Nanobody variants against rice LOG4

The target is the probable cytokinin riboside 5'-monophosphate phosphoribohydrolase LOG4 from Oryza sativa subsp. japonica.

Target sequence: MDANHDKVVESGSRGGRGPVRTICVFCGSRRGNRPSFSAAALDLGKQLVERELDLVYGGGSGGLMGLVSKTVHDGGRHVLGVIPSALLPEEVSGETLGEAKVVRDMHERKSEMAKHADAFIALPGGYGTIEELLEIIAWAQLGIHNKPVGLLNVDGYYNNLLSLFDKGVEEGFIDAAARNIFVLADNAGELLTKLTEAAAAAAAAVEGGDGDQVDGEATAAAAGLKRKRS

Starting nanobody and first baseline, numbered sequentially rather than by an antibody scheme: EVKLVESGGGLVQPGGSLRLSCAASGFPLKNFFMAWYRQTPGKQRDLVADILNIDSIEYGDSVKGRFTISRDNTKNTVYLQMNSLKPEDTAVYYCTAIRILLSAGDKGVISWGQGTQVTVSS

Co-folded model of the target and the binder:
């Protein structure tokens, strides 16, 4: 009943050993103007704890970042915050939760967050959140990583972004397969289920490598990257 | 379902103060994330302040330093102390309660009060 579960979980724990163990969350440094944004952040934090998943995030104590990180930390999971040195005075307004890693700049922040993550989730946020999401999508499209990417479309927040992506497909700037690189849901539980299914499908594709190339195809079922390697 | 009743609104001169109250009934307040939002005619709703617990409070930029949110779990009430009021603070103020979700698949419950009018004019 002991350490093999990390949380004194009794017998019967089955699926805590999937390939996804750490989720990187991109989200706003503010709460936003709808209670549904805060509710979704709290729900995501709860879902991460219940699924025995750890968190990597931008290290801030406010906004949706603060809600997710506090929920996960108070639930006994590992939390890693990655904070650029220049932003310490602005983003840290209280004691830091969990582990903090200070990096030199925003490029190191993104690299360090991605290094620790097995999958990515974007919650509502401003330009910084959207920039981080688009970067991870673009790198998946280029085959630089095969990790699942999820977009939590809380209360329709991302509807206009999705419409722009659809316009990009219509106008020939985004391949139809690339439009499906990320999974989408309006609640955390469904999104995490889709992410873990996508990660499992990618792992199975790598192991079954007969006739498939090893590089870049691991996320084919979830992201369509394999179809774009030609 | 949680019933939320706001009170304490009214007419006040610029620079004045008001204290809004939100009395919750039907559920212990401690099980909810609580917030105040406001809406002026023709504009989108704004977050004014929210509180999960003493260590997790946030304010909207335009009210930071002037407004203070607090909760009294024994009276099942959330308060908004509004100081140094300005004409742009004129709005209907709504109390909101968000049930903390308990498990995967649970549907979040967001409850709203009926609103209380705050008018700041000379």
């Amino acid at each position: 009943m002991d350490a093999n579960h990390d949380k004194v979980v009794e017998s019967g724990s089955r699926g805590g050993r999937g390939p996804v163990r750490t989720i990187c969350v991109f989200c706003g440094s503010r709460r936003g103007n709808r209670p549904s944004f805060s509710a979704a952040a709290l729900d995501l934090g709860k879902q991460l704890v219940e699924r025995e998943l750890d968190l990597v995030y931008g290290g801030g104590s406010g906004g949706l970042m603060g809600l997710v990180s506090k929920t996960v930390h108070d639930g006994g999971r590992h939390v890693l915050g990655v904070i650029p040195s220049a932003l310490l005075p602005e983003e840290v307004s209280g004691e830091t939760l969990g582990e903090a890693k200070v990096v030199r700049d925003m490029h190191e922040r993104k690299s360090e967050m991605a290094k620790h993550a097995d999958a990515f989730i974007a919650l509502p946020g401003g330009y910084g959140t959207i920039e981080e999401l688009l970067e991870i999508i673009a790198w998946a499209q280029l085959g630089i990583h095969n990790k699942p990417v999820g977009l939590l479309n809380v209360d329709g927040y991302y509807n206009n972004l999705l419409s722009l992506f659809d316009k990009g497909v219509e106008e020939g700037f985004i391949d139809a397969a690339a439009r499906n690189i990320f999974v989408l849901a309006d609640n955390a539980g469904e999104l995490l289920t889709k992410l873990t299914e996508a990660a499992a499908a990618a792992a199975a594709a790598v192991e079954g490598g007969d006739g498939d190339q090893v590089d870049g195809e691991a996320t084919a079922a979830a992201a369509g990257l394999k179809r774009k390697r030609s | 379902e949680v019933k939320l009743v706001e009170s304490g609104g009214g007419l006040v001169q610029p620079g004045g103060s008001l204290r809004l109250s939100c009395a919750a009934s039907g559920f212990p307040l401690k099980n909810f994330f609580m917030a105040w939002y406001r809406q002026t005619p023709g504009k989108q709703r704004d977050l004014v302040a929210d509180i999960l617990n003493i260590d997790s409070i946030e304010y909207g930029d335009s009210v930071k330093g002037r407004f203070t949110i607090s909760r009294d779990n024994t009276k099942n009430t959330v308060y908004l102390q509004m100081n140094s009021l300005k004409p742009e603070d004129t709005a209907v103020y709504y109390c909101t309660a968000i049930r903390i979700l308990l498990s995967a698949g649970d549907k979040g419950v967001i409850s709203w009060g009926q609103g209380t009018q705050v008018t700041v004019s000379s």

All structures and effects on binding described here are computed predictions, not laboratory measurements.

What does N53Q/I98M/S103R/I110N do to the starting binder?

Result: Predicted affinity decreases, and the baseline stays. Binder I98 and I110, both in CDR3, originally rest against target P35, with I98 also reaching target A39 and I110 target S36. Polar asparagine may suit this patch poorly, but the variant cannot be placed reliably, so its contacts are unknown.

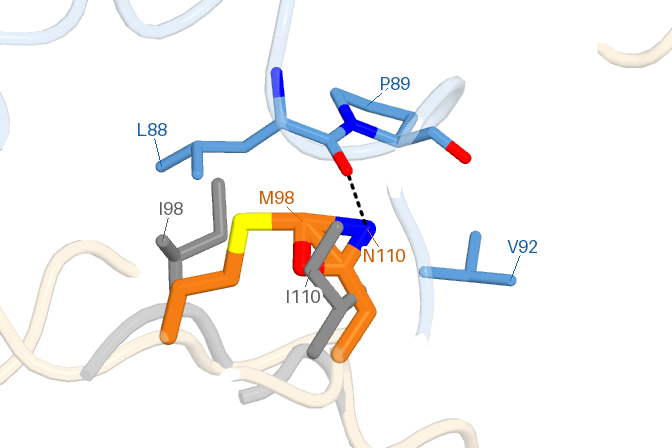
I110N and I98M near target L88, P89 and V92, with the old binder overlaid on the new pose, old side chains gray, new ones orange and target residues blue. Each close-up shows one of several predicted models, with close polar atoms joined by dashes; the description keeps to bonds found in a majority of the models.

How does E58W/T96V/L102W fare?

Result: Predicted affinity is lower, so the variant is dropped. In the baseline, binder E58 in CDR2 forms a salt bridge with target R31 and hydrogen bonds to the backbone of target R31 and G63. Tryptophan lacks the carboxylate behind these bonds, a plausible cost, though the new pose is too uncertain to confirm it.

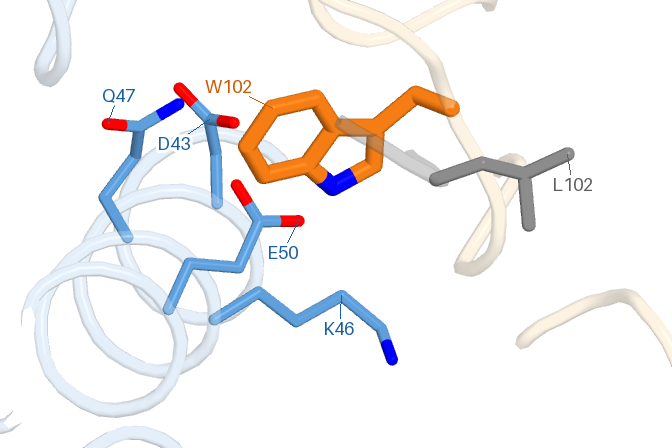
L102W with target D43, K46, Q47 and E50.

What follows from I57Q/T96F/A104Y?

Result: Predicted affinity decreases, leaving the starting design as the baseline. Binder T96 lies against target P35, while binder I57 and A104 only graze the surface. A phenylalanine may be too bulky beside that proline, but there is no dependable pose to check.

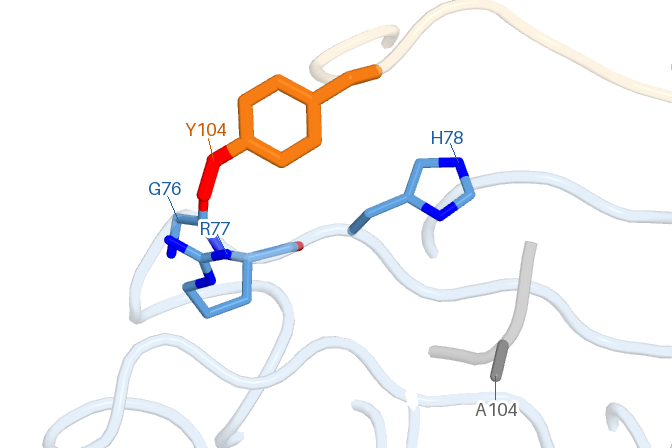
A104Y near target G76, R77 and H78, with the old binder overlaid on the new pose.

What is the effect of S56F/I100F/A104R?

Result: Predicted affinity increases greatly, and this variant becomes the baseline. Binder position 56 in CDR2 trades a hydrogen bond to target R31 for packing against target G66, L67 and K70. In CDR3, I100 had no lasting contact, whereas F100 meets target L42 and K46. Binder R104 finds no stable partner, so the gain probably comes from the rings covering nonpolar parts of these helices.

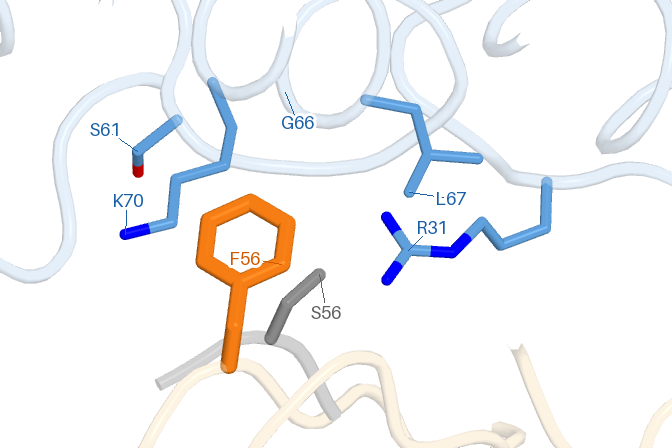
S56F with target R31, G66, L67 and K70.

How does F56N/F100R/G105D/K107E compare with this baseline?

Result: Predicted affinity is far lower, and the baseline holds. Binder N56 gives up the helix packing for a hydrogen bond to target R31, and binder R100 only brushes target K46. Binder D105 gains contacts but sits near target D43, while binder E107 approaches target D155. Lost packing and repulsion between acids may both contribute.

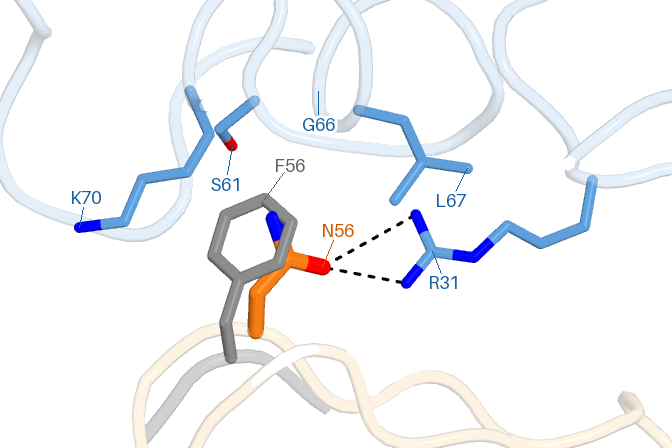
F56N with target R31, G66, L67 and K70.

What happens with N53Q/G108P?

Result: Predicted affinity is higher, and both mutations carry forward. Binder Q53, one carbon longer than asparagine, hydrogen bonds to target K70, which N53 hardly reached. Binder P108 settles against target A39 and D43, where glycine made no consistent contact, and binder I98 gains target L42. Proline may also stiffen CDR3, though the two mutations' shares cannot be separated.

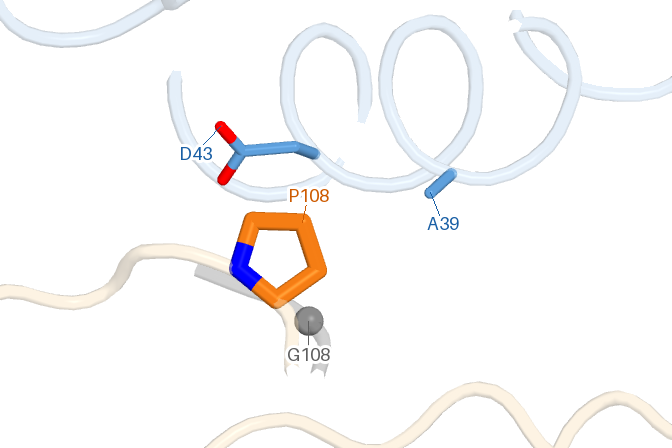
G108P with target A39 and D43.

What does L29F/L101F/D106E change?

Result: Predicted affinity decreases, and the variant is set aside. Neither new phenylalanine engages the target steadily, while binder E106 makes a backbone hydrogen bond to target K46. Some packing appears elsewhere, but binder F33, F56 and I98 lose target S38, L67 and L42, respectively. These mixed changes do not clearly explain the outcome.

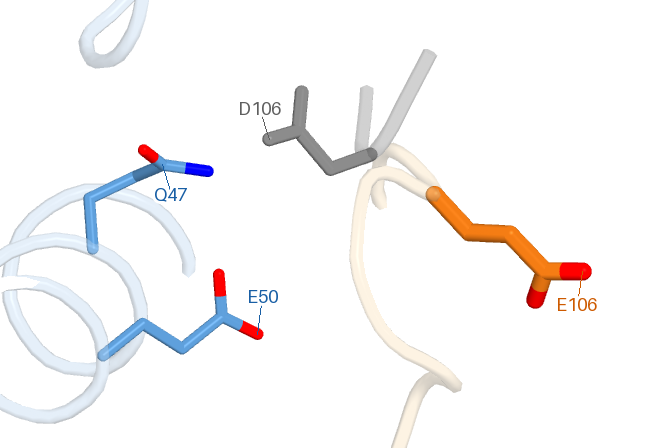
D106E with target Q47 and E50.

How does F56S/E58D perform?

Result: The variant has lower predicted affinity and is not kept. Binder S56 still touches target K70 but no longer covers G66 and L67. Binder D58 retains the salt bridge with target R31 but loses the hydrogen bond to the target G63 backbone. Both side chains seem too short, and a new salt bridge from binder D55 to target K70 apparently does not compensate.

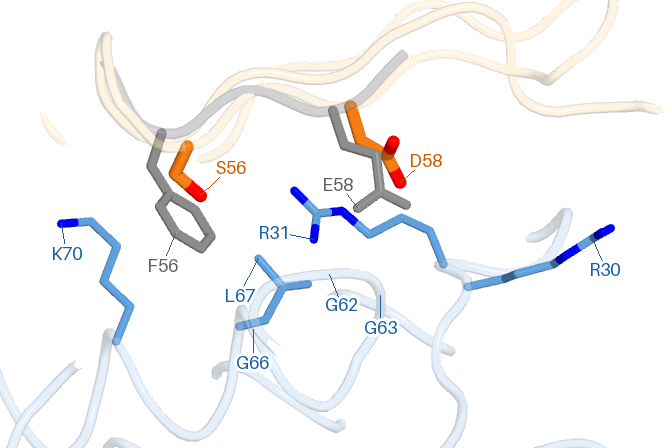
F56S and E58D with target R31, G63, G66, L67 and K70.

What comes of F33R/F56S/F100I/P108A?

Result: Predicted affinity decreases sharply, so the baseline stands. Binder F33 in CDR1 had rested on target S38, L42 and L67, a largely nonpolar site that probably disfavors arginine. The other mutations all shrink side chains that lay against the target helices. Without a trustworthy pose, the loss cannot be traced to any one change.

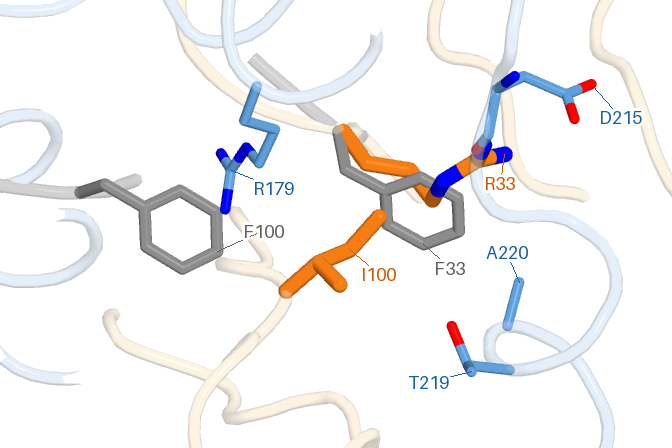
F100I and F33R near target R179, D215, T219 and A220, with the old binder overlaid on the new pose.

What about F33K/Q53R?

Result: Predicted affinity is much lower, and neither mutation is retained. The variant has no reliable placement. Judging from the baseline, binder K33 would bring a charge against target L42 and L67, and binder R53 would replace a hydrogen bond partner of target K70 with a like charge.

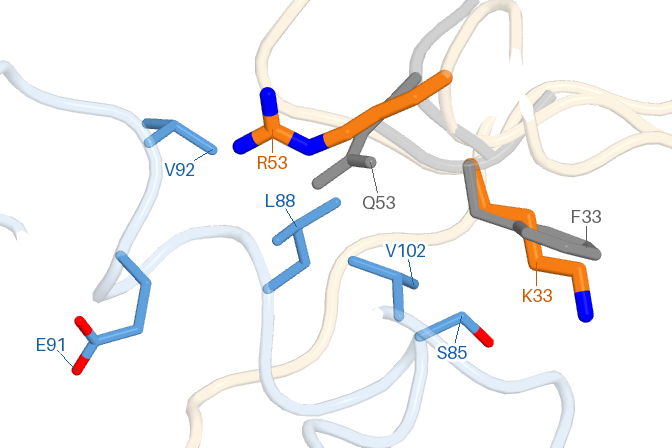
Q53R and F33K near target S85, L88, E91, V92 and V102, with the old binder overlaid on the new pose.

How does the binder respond to E58Q/I98N?

Result: A large decrease in predicted affinity leaves the baseline in place. Glutamine removes the charge that paired binder E58 with target R31, and asparagine replaces a hydrophobic side chain spanning target P35, S38, A39 and L42. Either could matter, and the resulting pose is uncertain.

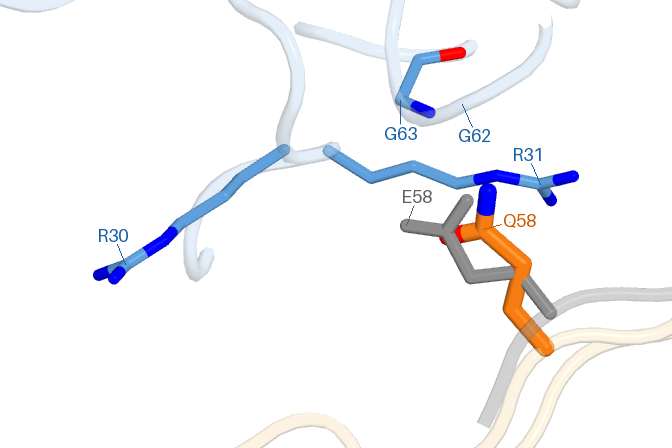
E58Q with target R30, R31, G62 and G63.

What does F33W/D106Y/P108M do?

Result: Predicted affinity is far lower, and the variant is discarded. The binder adopts a different pose, with W33 on target R31, P35 and S38, away from the two leucines. Binder M108 meets target P35 instead of A39 and D43. Binder Y106 packs broadly and hydrogen bonds to target D43 and the A188 backbone, yet this apparently cannot make up for the earlier arrangement.

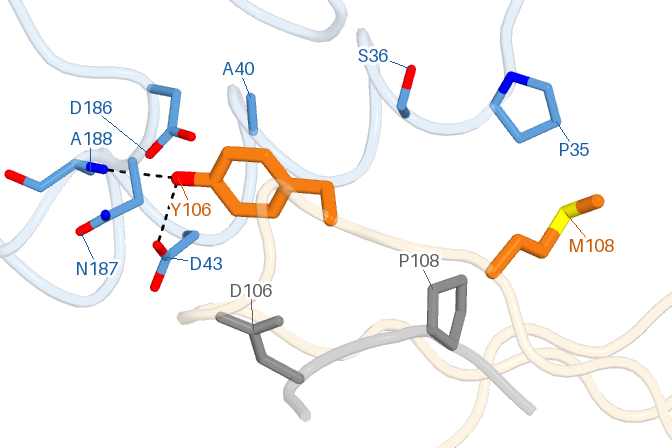
D106Y and P108M near target P35, S36, D43, N187 and A188, with the old binder overlaid on the new pose.

Where does F56W/K107Y stand?

Result: Predicted affinity is essentially unchanged, and the baseline is kept. Binder W56 preserves packing on target G66 and K70, exchanges target L67 for L97, and hydrogen bonds to the G66 backbone. Binder Y107 loses the lysine's contact with target N187. Position 56 appears to accept either aromatic side chain, although opposing effects could be cancelling.

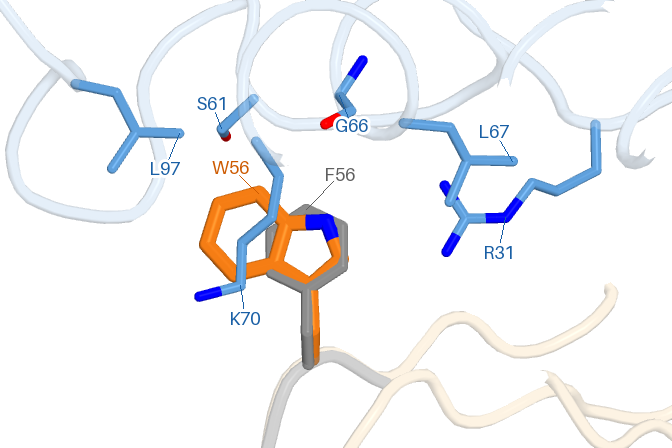
F56W with target G66, L67, K70 and L97.

How does F33L/R99N/L101F/V109T compare?

Result: Predicted affinity increases slightly, making this the baseline. Binder L33 keeps target L42 and L67 while losing S38, suggesting that an aliphatic side chain suffices here. The other mutated positions have no persistent target contact before or after. Binder F56 loses target L67, and binder F100 loses target D43 and K46, so the contacts do not account for the small gain.

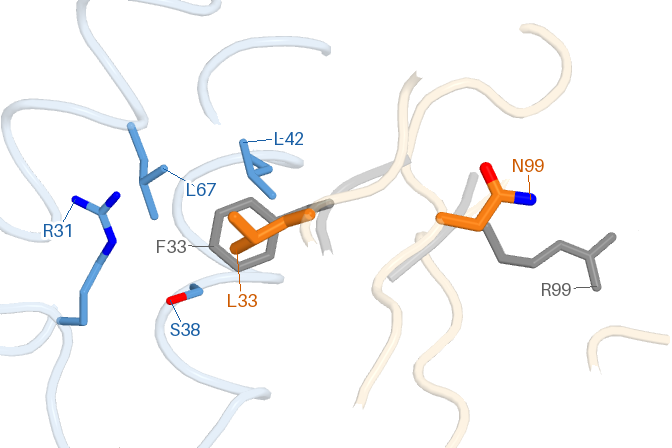
F33L and R99N with target R31, S38, L42 and L67.

What is the outcome of Q53N/E58D/R104S?

Result: Predicted affinity decreases, and the baseline remains. Binder N53 loses the hydrogen bond to target K70. Binder D58 keeps its salt bridge but not the hydrogen bonds to the backbone of target R31 and G63. Binder position 104 stays peripheral, so shorter reach at 53 and 58 is the likelier explanation.

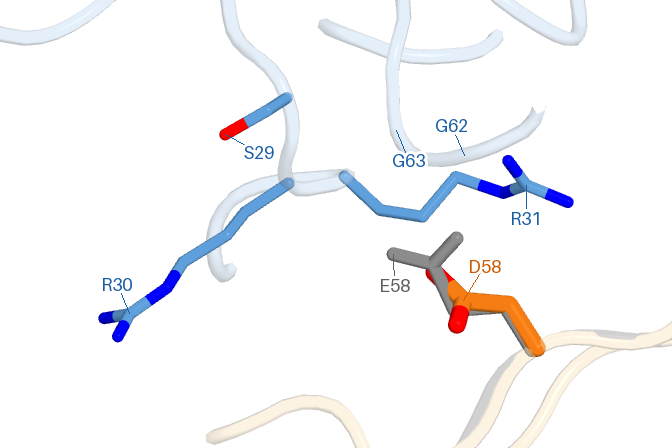
E58D with target S29, R30, R31, G62 and G63.

The best design overall carries F33L/N53Q/S56F/R99N/I100F/L101F/A104R/G108P/V109T. Its predicted affinity is far higher than that of the start, and its interface is modelled with confidence.

Final sequence: EVKLVESGGGLVQPGGSLRLSCAASGFPLKNFLMAWYRQTPGKQRDLVADILQIDFIEYGDSVKGRFTISRDNTKNTVYLQMNSLKPEDTAVYYCTAINFFLSRGDKPTISWGQGTQVTVSS

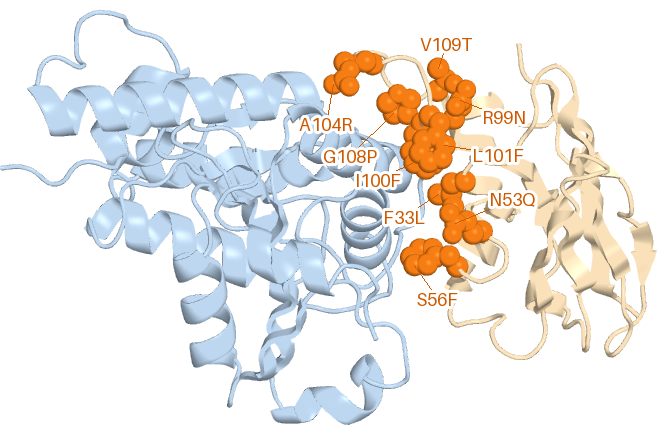
The whole final complex, with the target pale blue, the binder pale orange and side chains that differ from the start as orange spheres.

Against this target, the predictions favor hydrophobic cover for the helices: binder leucine or phenylalanine at 33 on target L42 and L67, an aromatic at 56 on target G66 and K70, phenylalanine at 100 on target L42, and proline at 108 on target A39 and D43. Binder Y37, I98, I110 and W112 surround target P35. The basic target loop suits acids, with binder D50 and E58 pairing with target R31 and binder D61 with target R30. Length also appears to count, favoring glutamate at binder 58 to reach the loop backbone and glutamine at 53 to reach target K70.

Because the mutations came in groups, these preferences are inferences. The predictions argue against a positive charge or tryptophan at binder 33, small polar residues at 56 or 98, shortening or neutralizing E58, and adding acids near target D43 and D155.